Target, a toxin from Bacteroidota: MAKYRLSNTAKEDLIRIHHYGVQKFGLQQADEYFETFFEYFEVIARRPYSFEAVDFIKKGYRRFVCGSDSIYYKVNEQTVDIMAIVGQQDLKNKL

Starting binder, a 64-residue minibinder: MSEDTFELTPEELEEMKKNPKGYKSALAKKMARTARKWSKDAATFRRMFKQYLKALRELKKLFQ

In silico complex, binder last:
Amino acid sequence: MAKYRLSNTAKEDLIRIHHYGVQKFGLQQADEYFETFFEYFEVIARRPYSFEAVDFIKKGYRRFVCGSDSIYYKVNEQTVDIMAIVGQQDLKNKL
Amino acid sequence: MSEDTFELTPEELEEMKKNPKGYKSALAKKMARTARKWSKDAATFRRMFKQYLKALRELKKLFQ
Repeated sequence: MAKYRLSNTAKEDLIRIHHYGVQKFGLQQADEYFETFFEYFEVIARRPYSFEAVDFIKKGYRRFVCGSDSIYYKVNEQTVDIMAIVGQQDLKNKL
Repeated sequence: MSEDTFELTPEELEEMKKNPKGYKSALAKKMARTARKWSKDAATFRRMFKQYLKALRELKKLFQ
């Protein structure tokens, strides 16, 4: 039985993504997208090893891709820790 | 008395009135600070996010 937790970074990422979505798409669409993340977190918690290991980015991390955003997480014995949510805008900042 | 609520103080509201174009960013920053105080429990964060949404809608009406 798998559970998940949100790191402070992941909480801040969710707030940032929602804030962007409100400005870009409006409050209703941003709210719907926010709720969709929680569906994905449940999928990850249920099948924590089914998604790509990304040790080359950060040791022990795995990645779930959802649209233009990627959910980075770690698997513990009893839980999944959602560590960050990185969007396409973050990739542009690195260029 | 509740430690797990998202509320604007009168001082915070007055600060937002001084810069009404920035209220969304100010509220998002407050939400981020408040969320750090909570456990990693996702259900708590999700519940408090709904309070944040309510506040956001009320400020939108106030500053239209």

The site spans the target's strand residues Tyr4 to Leu6, loop residue Ser7, and a helical surface from Asn8 to Phe38. It mixes hydrophobic side chains with charged ones. All structures and outcomes here are computed, with no experimental confirmation. Mutations are always in the binder and are made on the incumbent, the best design so far.

## Design 1

Q: Arg57, in binder helix 3, touches the target's Leu27 and salt-bridges its Asp31. Would Arg57Pro be expected to outbind the starting design?

A: No, it would fall far short, and no reliable complex emerges. Proline removes the charge and probably disrupts the helix.

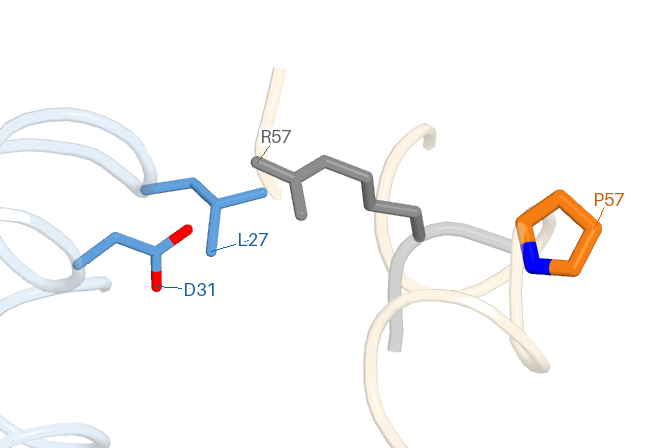
Arg57Pro near target Leu27 and Asp31, with the old side chain gray, the new one orange and target residues blue. Dashes in these pictures mark polar contacts in a single prediction; the description keeps to bonds found in a majority of the models.

## Design 2

Q: Arg36, in binder helix 2, salt-bridges the target's Glu12, while Leu56 in helix 3 grazes its His18, Val22 and Leu27. Is Arg36Gln/Leu56Phe predicted to be stickier?

A: No, much less sticky. Gln36 hydrogen-bonds to target Glu12, and Phe56 rests against target Val22 and Leu27. Losing the charge pair may hurt, but either mutation could be responsible.

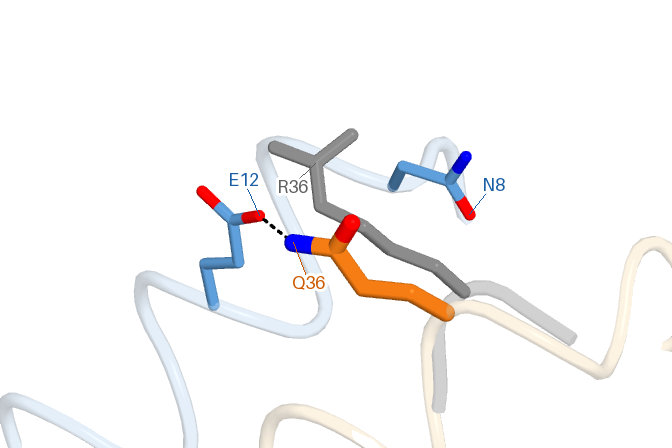
Arg36Gln beside target Asn8 and Glu12.

## Design 3

Q: Arg36Tyr replaces the same partner of target Glu12, this time alone. Is predicted binding enhanced?

A: No, greatly diminished. Tyr36 only skims target Asn8 and Glu12, and binder Ala35 loses its hold on target Lys11. The salt bridge probably helps seat helix 2.

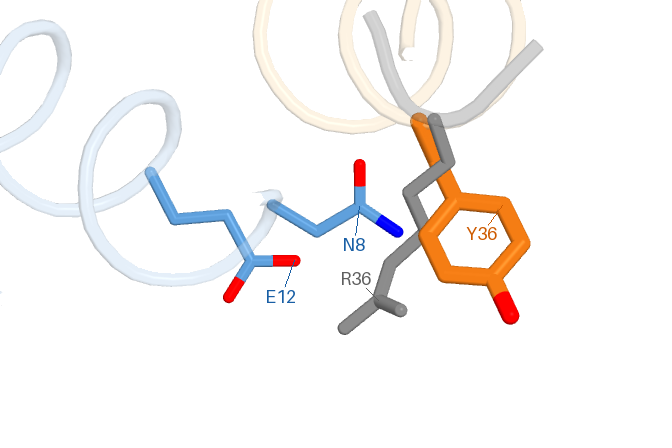
Arg36Tyr beside target Asn8 and Glu12.

## Design 4

Q: Lys24, in binder helix 2, brushes the target's His19, and Arg57 meets its Leu27 and Asp31. How does Lys24Pro/Arg57Met affect the modelled bound state?

A: It is destabilised. Pro24 still brushes target His19, and binder Tyr23 gains hydrogen bonds to target His18 and His19, but Met57 only grazes target Leu27. The missing salt bridge is a plausible cause, though the proline may contribute.

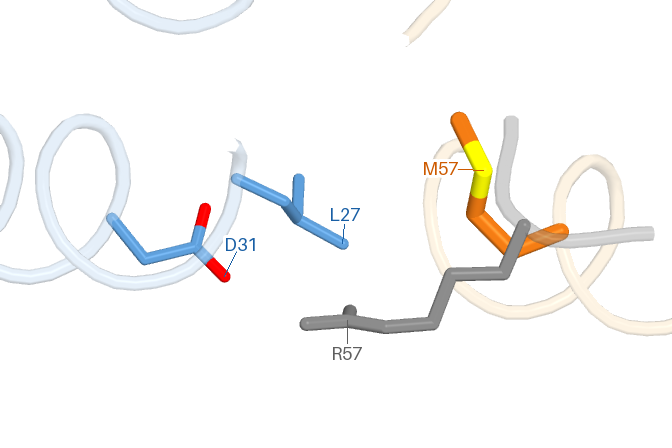
Arg57Met near target Leu27 and Asp31.

## Design 5

Q: Binder loop residue Lys40 lies against the target's Leu6 and like-charged Arg5. Leu53, in helix 3, contacts its His18 and Asp31. Would Lys40Glu/Leu53Lys be expected to beat the incumbent?

A: Probably not; they would be even. Glu40 salt-bridges target Arg5 but sits near the target's acidic Asp81. Lys53 pairs with target Glu35 and leaves His18. Gains and losses may cancel.

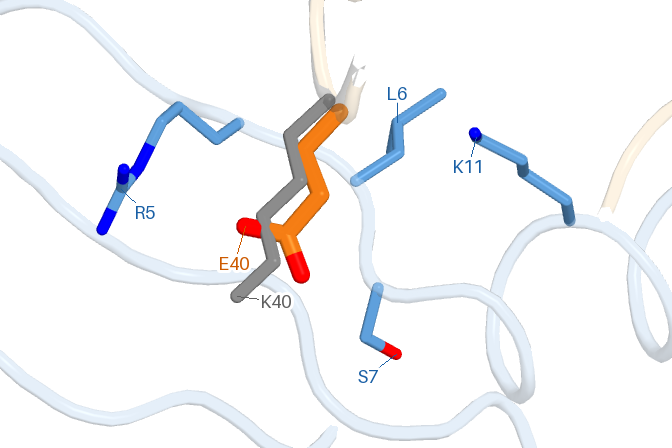
Lys40Glu among target Arg5, Leu6, Ser7 and Lys11.

## Design 6

Q: Phe49, in binder helix 3, nestles against the target's Ile15, His18 and Phe34. Does Phe49Ile make the binder stickier in the model?

A: No, far less sticky, with no dependable binding pose. Isoleucine is hydrophobic too, but probably too short and branched to span this patch.

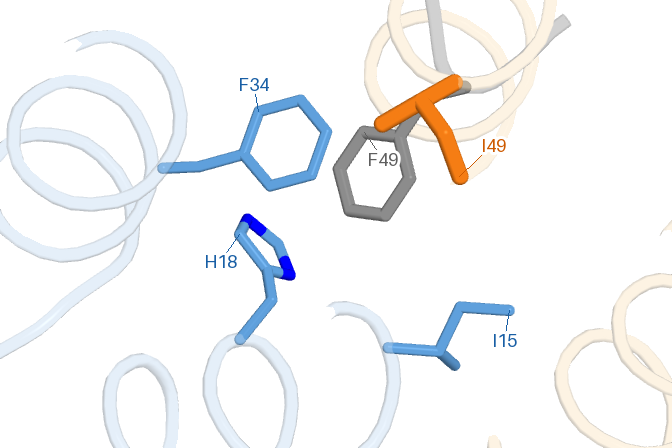
Phe49Ile facing target Ile15, His18 and Phe34.

## Design 7

Q: Phe49Met replaces the same ring on that patch. Is computed binding enhanced?

A: No, essentially unaltered. Met49 keeps contact with target Ile15, His18 and Phe34, and binder Leu56 settles against target Leu27. A long, flexible side chain can apparently stand in for the ring.

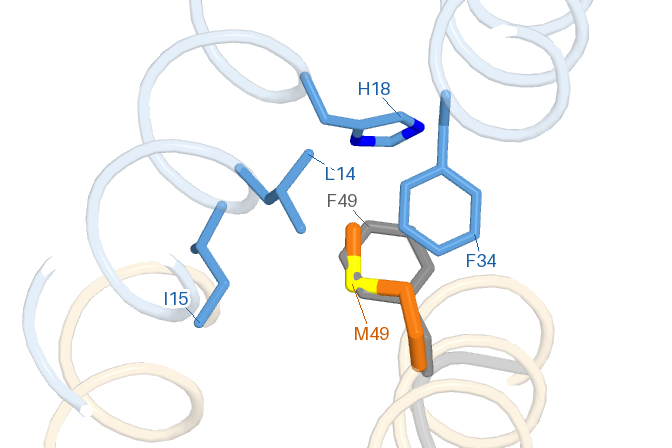
Phe49Met facing target Leu14, Ile15, His18 and Phe34.

## Design 8

Q: Met16, in binder helix 1, makes no lasting target contact, while Leu53 touches the target's His18 and Asp31. What is the predicted impact of Met16Ile/Leu53Arg on the bound state?

A: It is stabilised, and this design becomes the incumbent, carrying both mutations forward. Ile16 stays off the interface, whereas Arg53 salt-bridges target Asp31 and Glu35. Arginine's broad charged tip suits this acidic pair and is the likelier cause, although it is not tested alone.

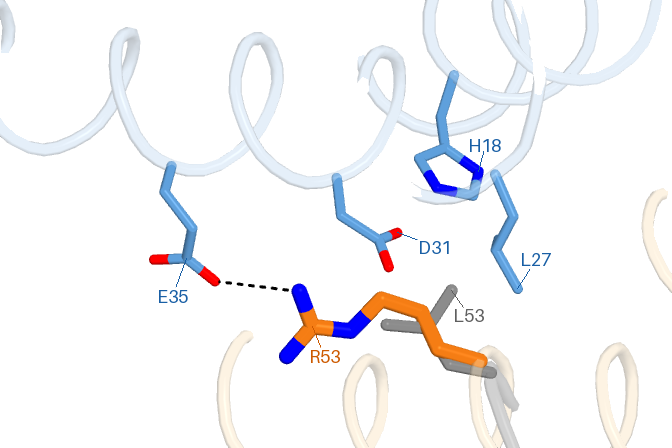
Leu53Arg among target His18, Leu27, Asp31 and Glu35.

## Design 9

Q: Ala28, in binder helix 2, touches the target's His19, and Arg53 bridges its Asp31 and Glu35. Would Ala28Gly/Arg53Tyr be expected to outbind the incumbent?

A: No, it would fall far short, and the binder cannot be placed with confidence. Glycine may loosen the helix and tyrosine cannot form salt bridges, but their effects cannot be separated.

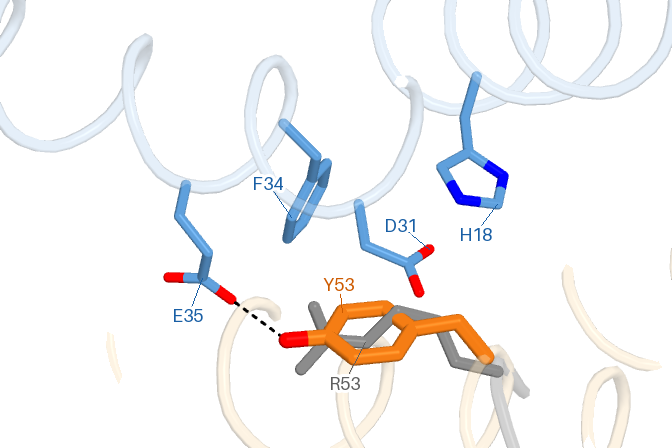
Arg53Tyr near target His18, Asp31, Phe34 and Glu35.

## Design 10

Q: Arg46, in binder helix 3, salt-bridges the target's Glu35 and leans on its Phe38, while Arg53 pairs with its Asp31 and Glu35. Is Arg46Lys/Arg53Leu predicted to be stickier?

A: No, less sticky. Lys46 preserves the old contacts, while Leu53 touches target Asp31 without any salt bridge. This points to the charge at position 53, though Lys46 may share the cost.

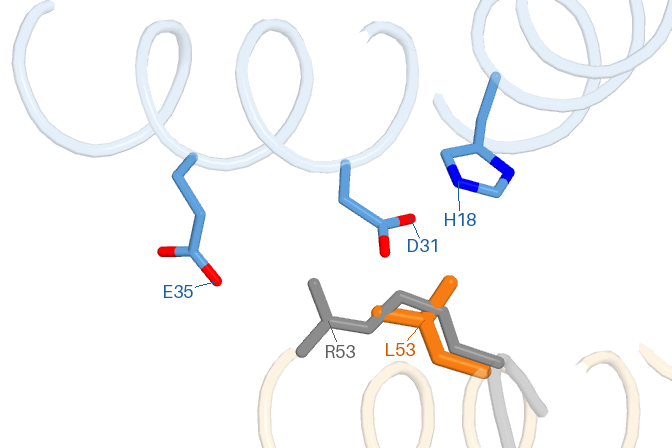
Arg53Leu near target His18, Asp31 and Glu35.

## Design 11

Q: Binder Phe49 still covers the target's Ile15, His18 and Phe34. Does Phe49Leu enhance predicted binding?

A: No, it is sharply diminished. Leu49 touches target Phe34 and Phe38 but leaves Ile15 and His18, and binder Phe45 loses target Leu14 and Phe34. Despite new contacts elsewhere, the shorter reach seems to unsettle the hydrophobic core.

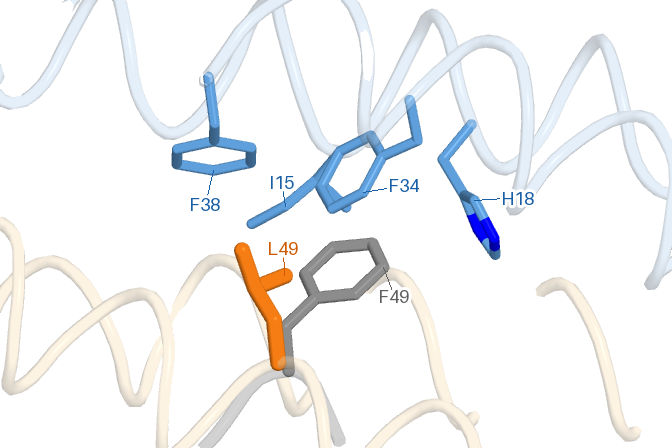
Phe49Leu among target Ile15, His18, Phe34 and Phe38.

## Design 12

Q: Binder Lys24 now touches the target's Val22. Phe45, in helix 3, sits among its Leu6, Lys11, Leu14, Ile15, Phe34 and Phe38. How does Lys24Glu/Phe45Met affect the modelled bound state?

A: It is strongly destabilised. Glu24 keeps target Val22, but Met45 loses target Leu14 and Phe34, and binder Phe49 slips off target Ile15. Methionine probably underfills the pocket, though Glu24 may also matter.

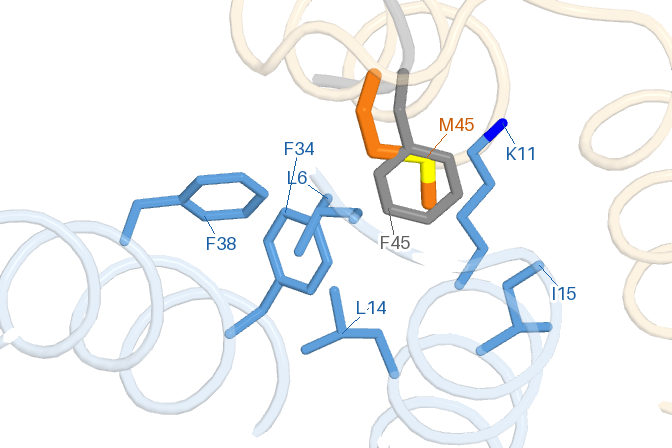
Phe45Met among target Leu6, Lys11, Leu14, Ile15, Phe34 and Phe38.

## Design 13

Q: Binder Lys40 lies along the target's Arg5 and Leu6, with a backbone hydrogen bond to the latter. Would Lys40Tyr be expected to beat the incumbent?

A: Probably not; they would be about level. Tyr40 only skims target Arg5, Leu6 and Lys11, and the hydrogen bond disappears. The contacts do not explain why this costs so little.

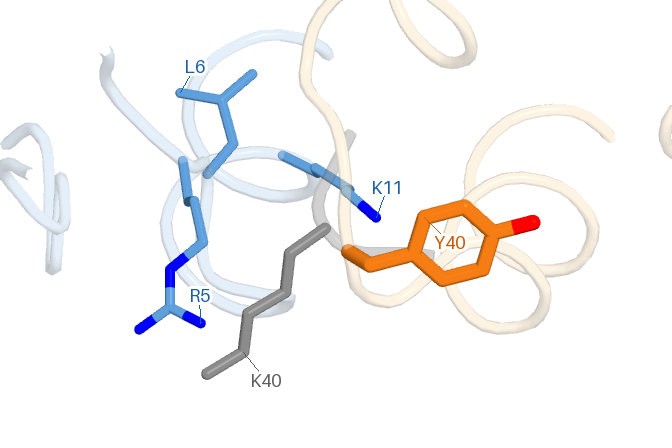
Lys40Tyr beside target Arg5, Leu6 and Lys11.

## Design 14

Q: Phe49Val puts a small, branched residue where the ring meets the target's Ile15, His18 and Phe34. Is the binder predicted to be stickier?

A: No, much less sticky. Val49 reaches only target Phe34, which binder Phe45 now loses, and binder Ala42 leaves target Leu6. Insufficient reach is again the likely reason.

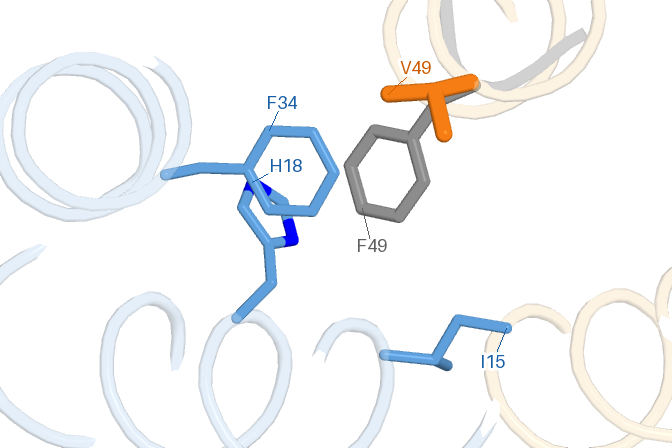
Phe49Val facing target Ile15, His18 and Phe34.

## Design 15

Q: Ser25, in binder helix 2, grazes the target's His19, and Phe49 fills the patch at its Ile15, His18 and Phe34. Is computed binding enhanced by Ser25Ala/Phe49Pro?

A: No, greatly diminished, and no trustworthy complex forms. Proline probably both vacates the patch and distorts helix 3, although Ala25's share is unknown.

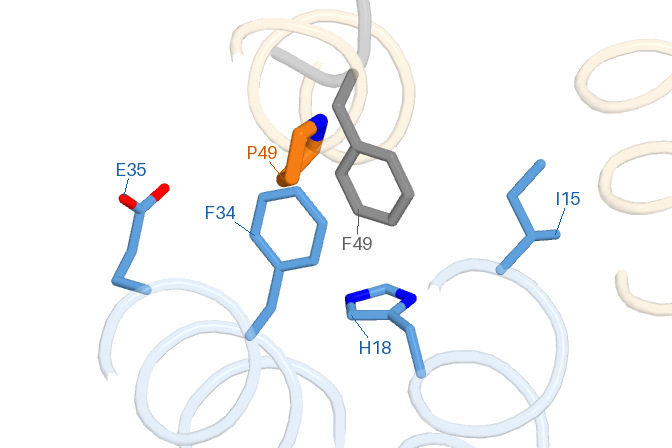
Phe49Pro laid onto the earlier design's pose, with target Ile15, His18, Phe34 and Glu35.

## Design 16

Q: Trp38, in the binder loop after helix 2, hydrogen-bonds to the target's Lys11 through its backbone. What is the predicted impact of Trp38Asn on the bound state?

A: It is stabilised, and Asn38 is carried forward in the new incumbent. Asn38 hydrogen-bonds to target Lys11, and binder Arg36 now lies snugly against target Glu12. A small polar residue may suit the lysine's charged tip better than a bulky ring.

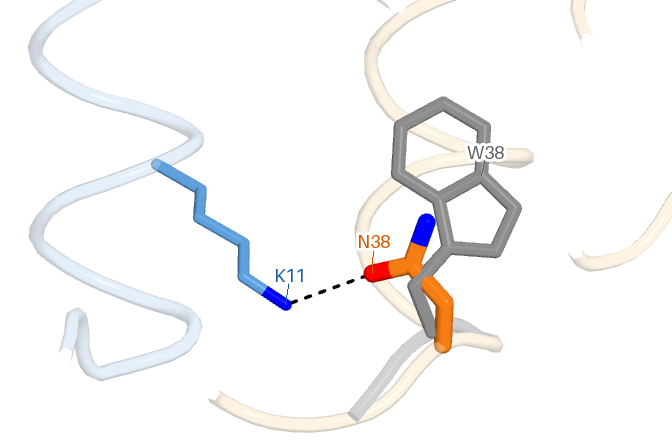
Trp38Asn beside target Lys11.

## Design 17

Q: Binder Arg46 pairs with the target's Glu35 and rests on its Phe38. Would Arg46Trp be expected to outbind the incumbent?

A: Probably not; it would fall short. Trp46 contacts target Phe34 and Phe38, but its salt bridge is gone and binder Arg36 fits less closely against target Glu12. Extra aromatic contact apparently cannot replace the charge pair.

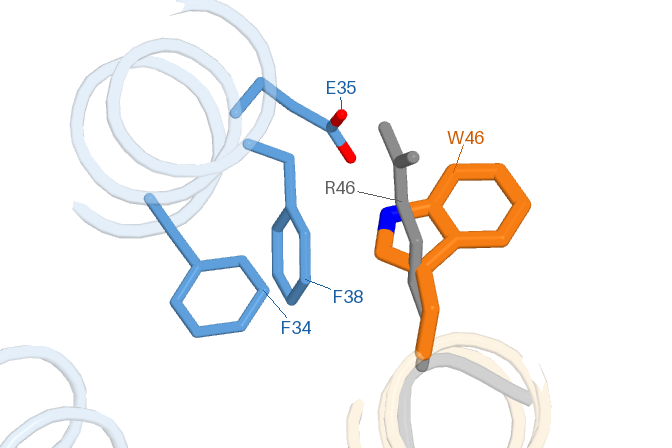
Arg46Trp near target Phe34, Glu35 and Phe38.

## What this target wants

The best overall is Design 16, carrying Met16Ile/Trp38Asn/Leu53Arg. It has a confidently modelled interface and is predicted to bind far better than the start.

Final sequence: MSEDTFELTPEELEEIKKNPKGYKSALAKKMARTARKNSKDAATFRRMFKQYRKALRELKKLFQ

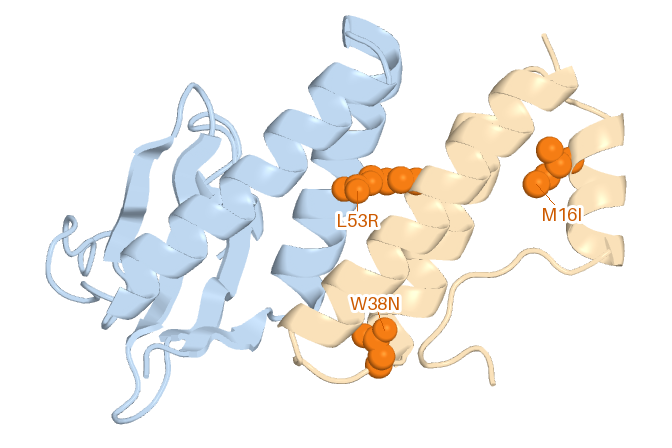
The final complex, with the target pale blue, the binder pale orange and side chains that differ from the start as orange spheres.

The predictions favor a hydrophobic core on binder helix 3, with Phe45 in the pocket lined by target Leu6, Leu14, Ile15, Phe34 and Phe38. Position 49 needs the reach of phenylalanine or methionine to span target Ile15, His18 and Phe34.

Around that core they favor positive binder side chains facing target acids: Arg36 at Glu12, Arg46 at Glu35, Arg53 at Asp31 and Glu35, and Arg57 at Asp31. The evidence for position 53 comes only from paired mutations. In the binder loop, the small, polar Asn38 suits target Lys11, while position 40 appears tolerant.

The predictions argue against shorter branched residues at position 49, proline within helix 3, and trading any of those arginines for an uncharged side chain.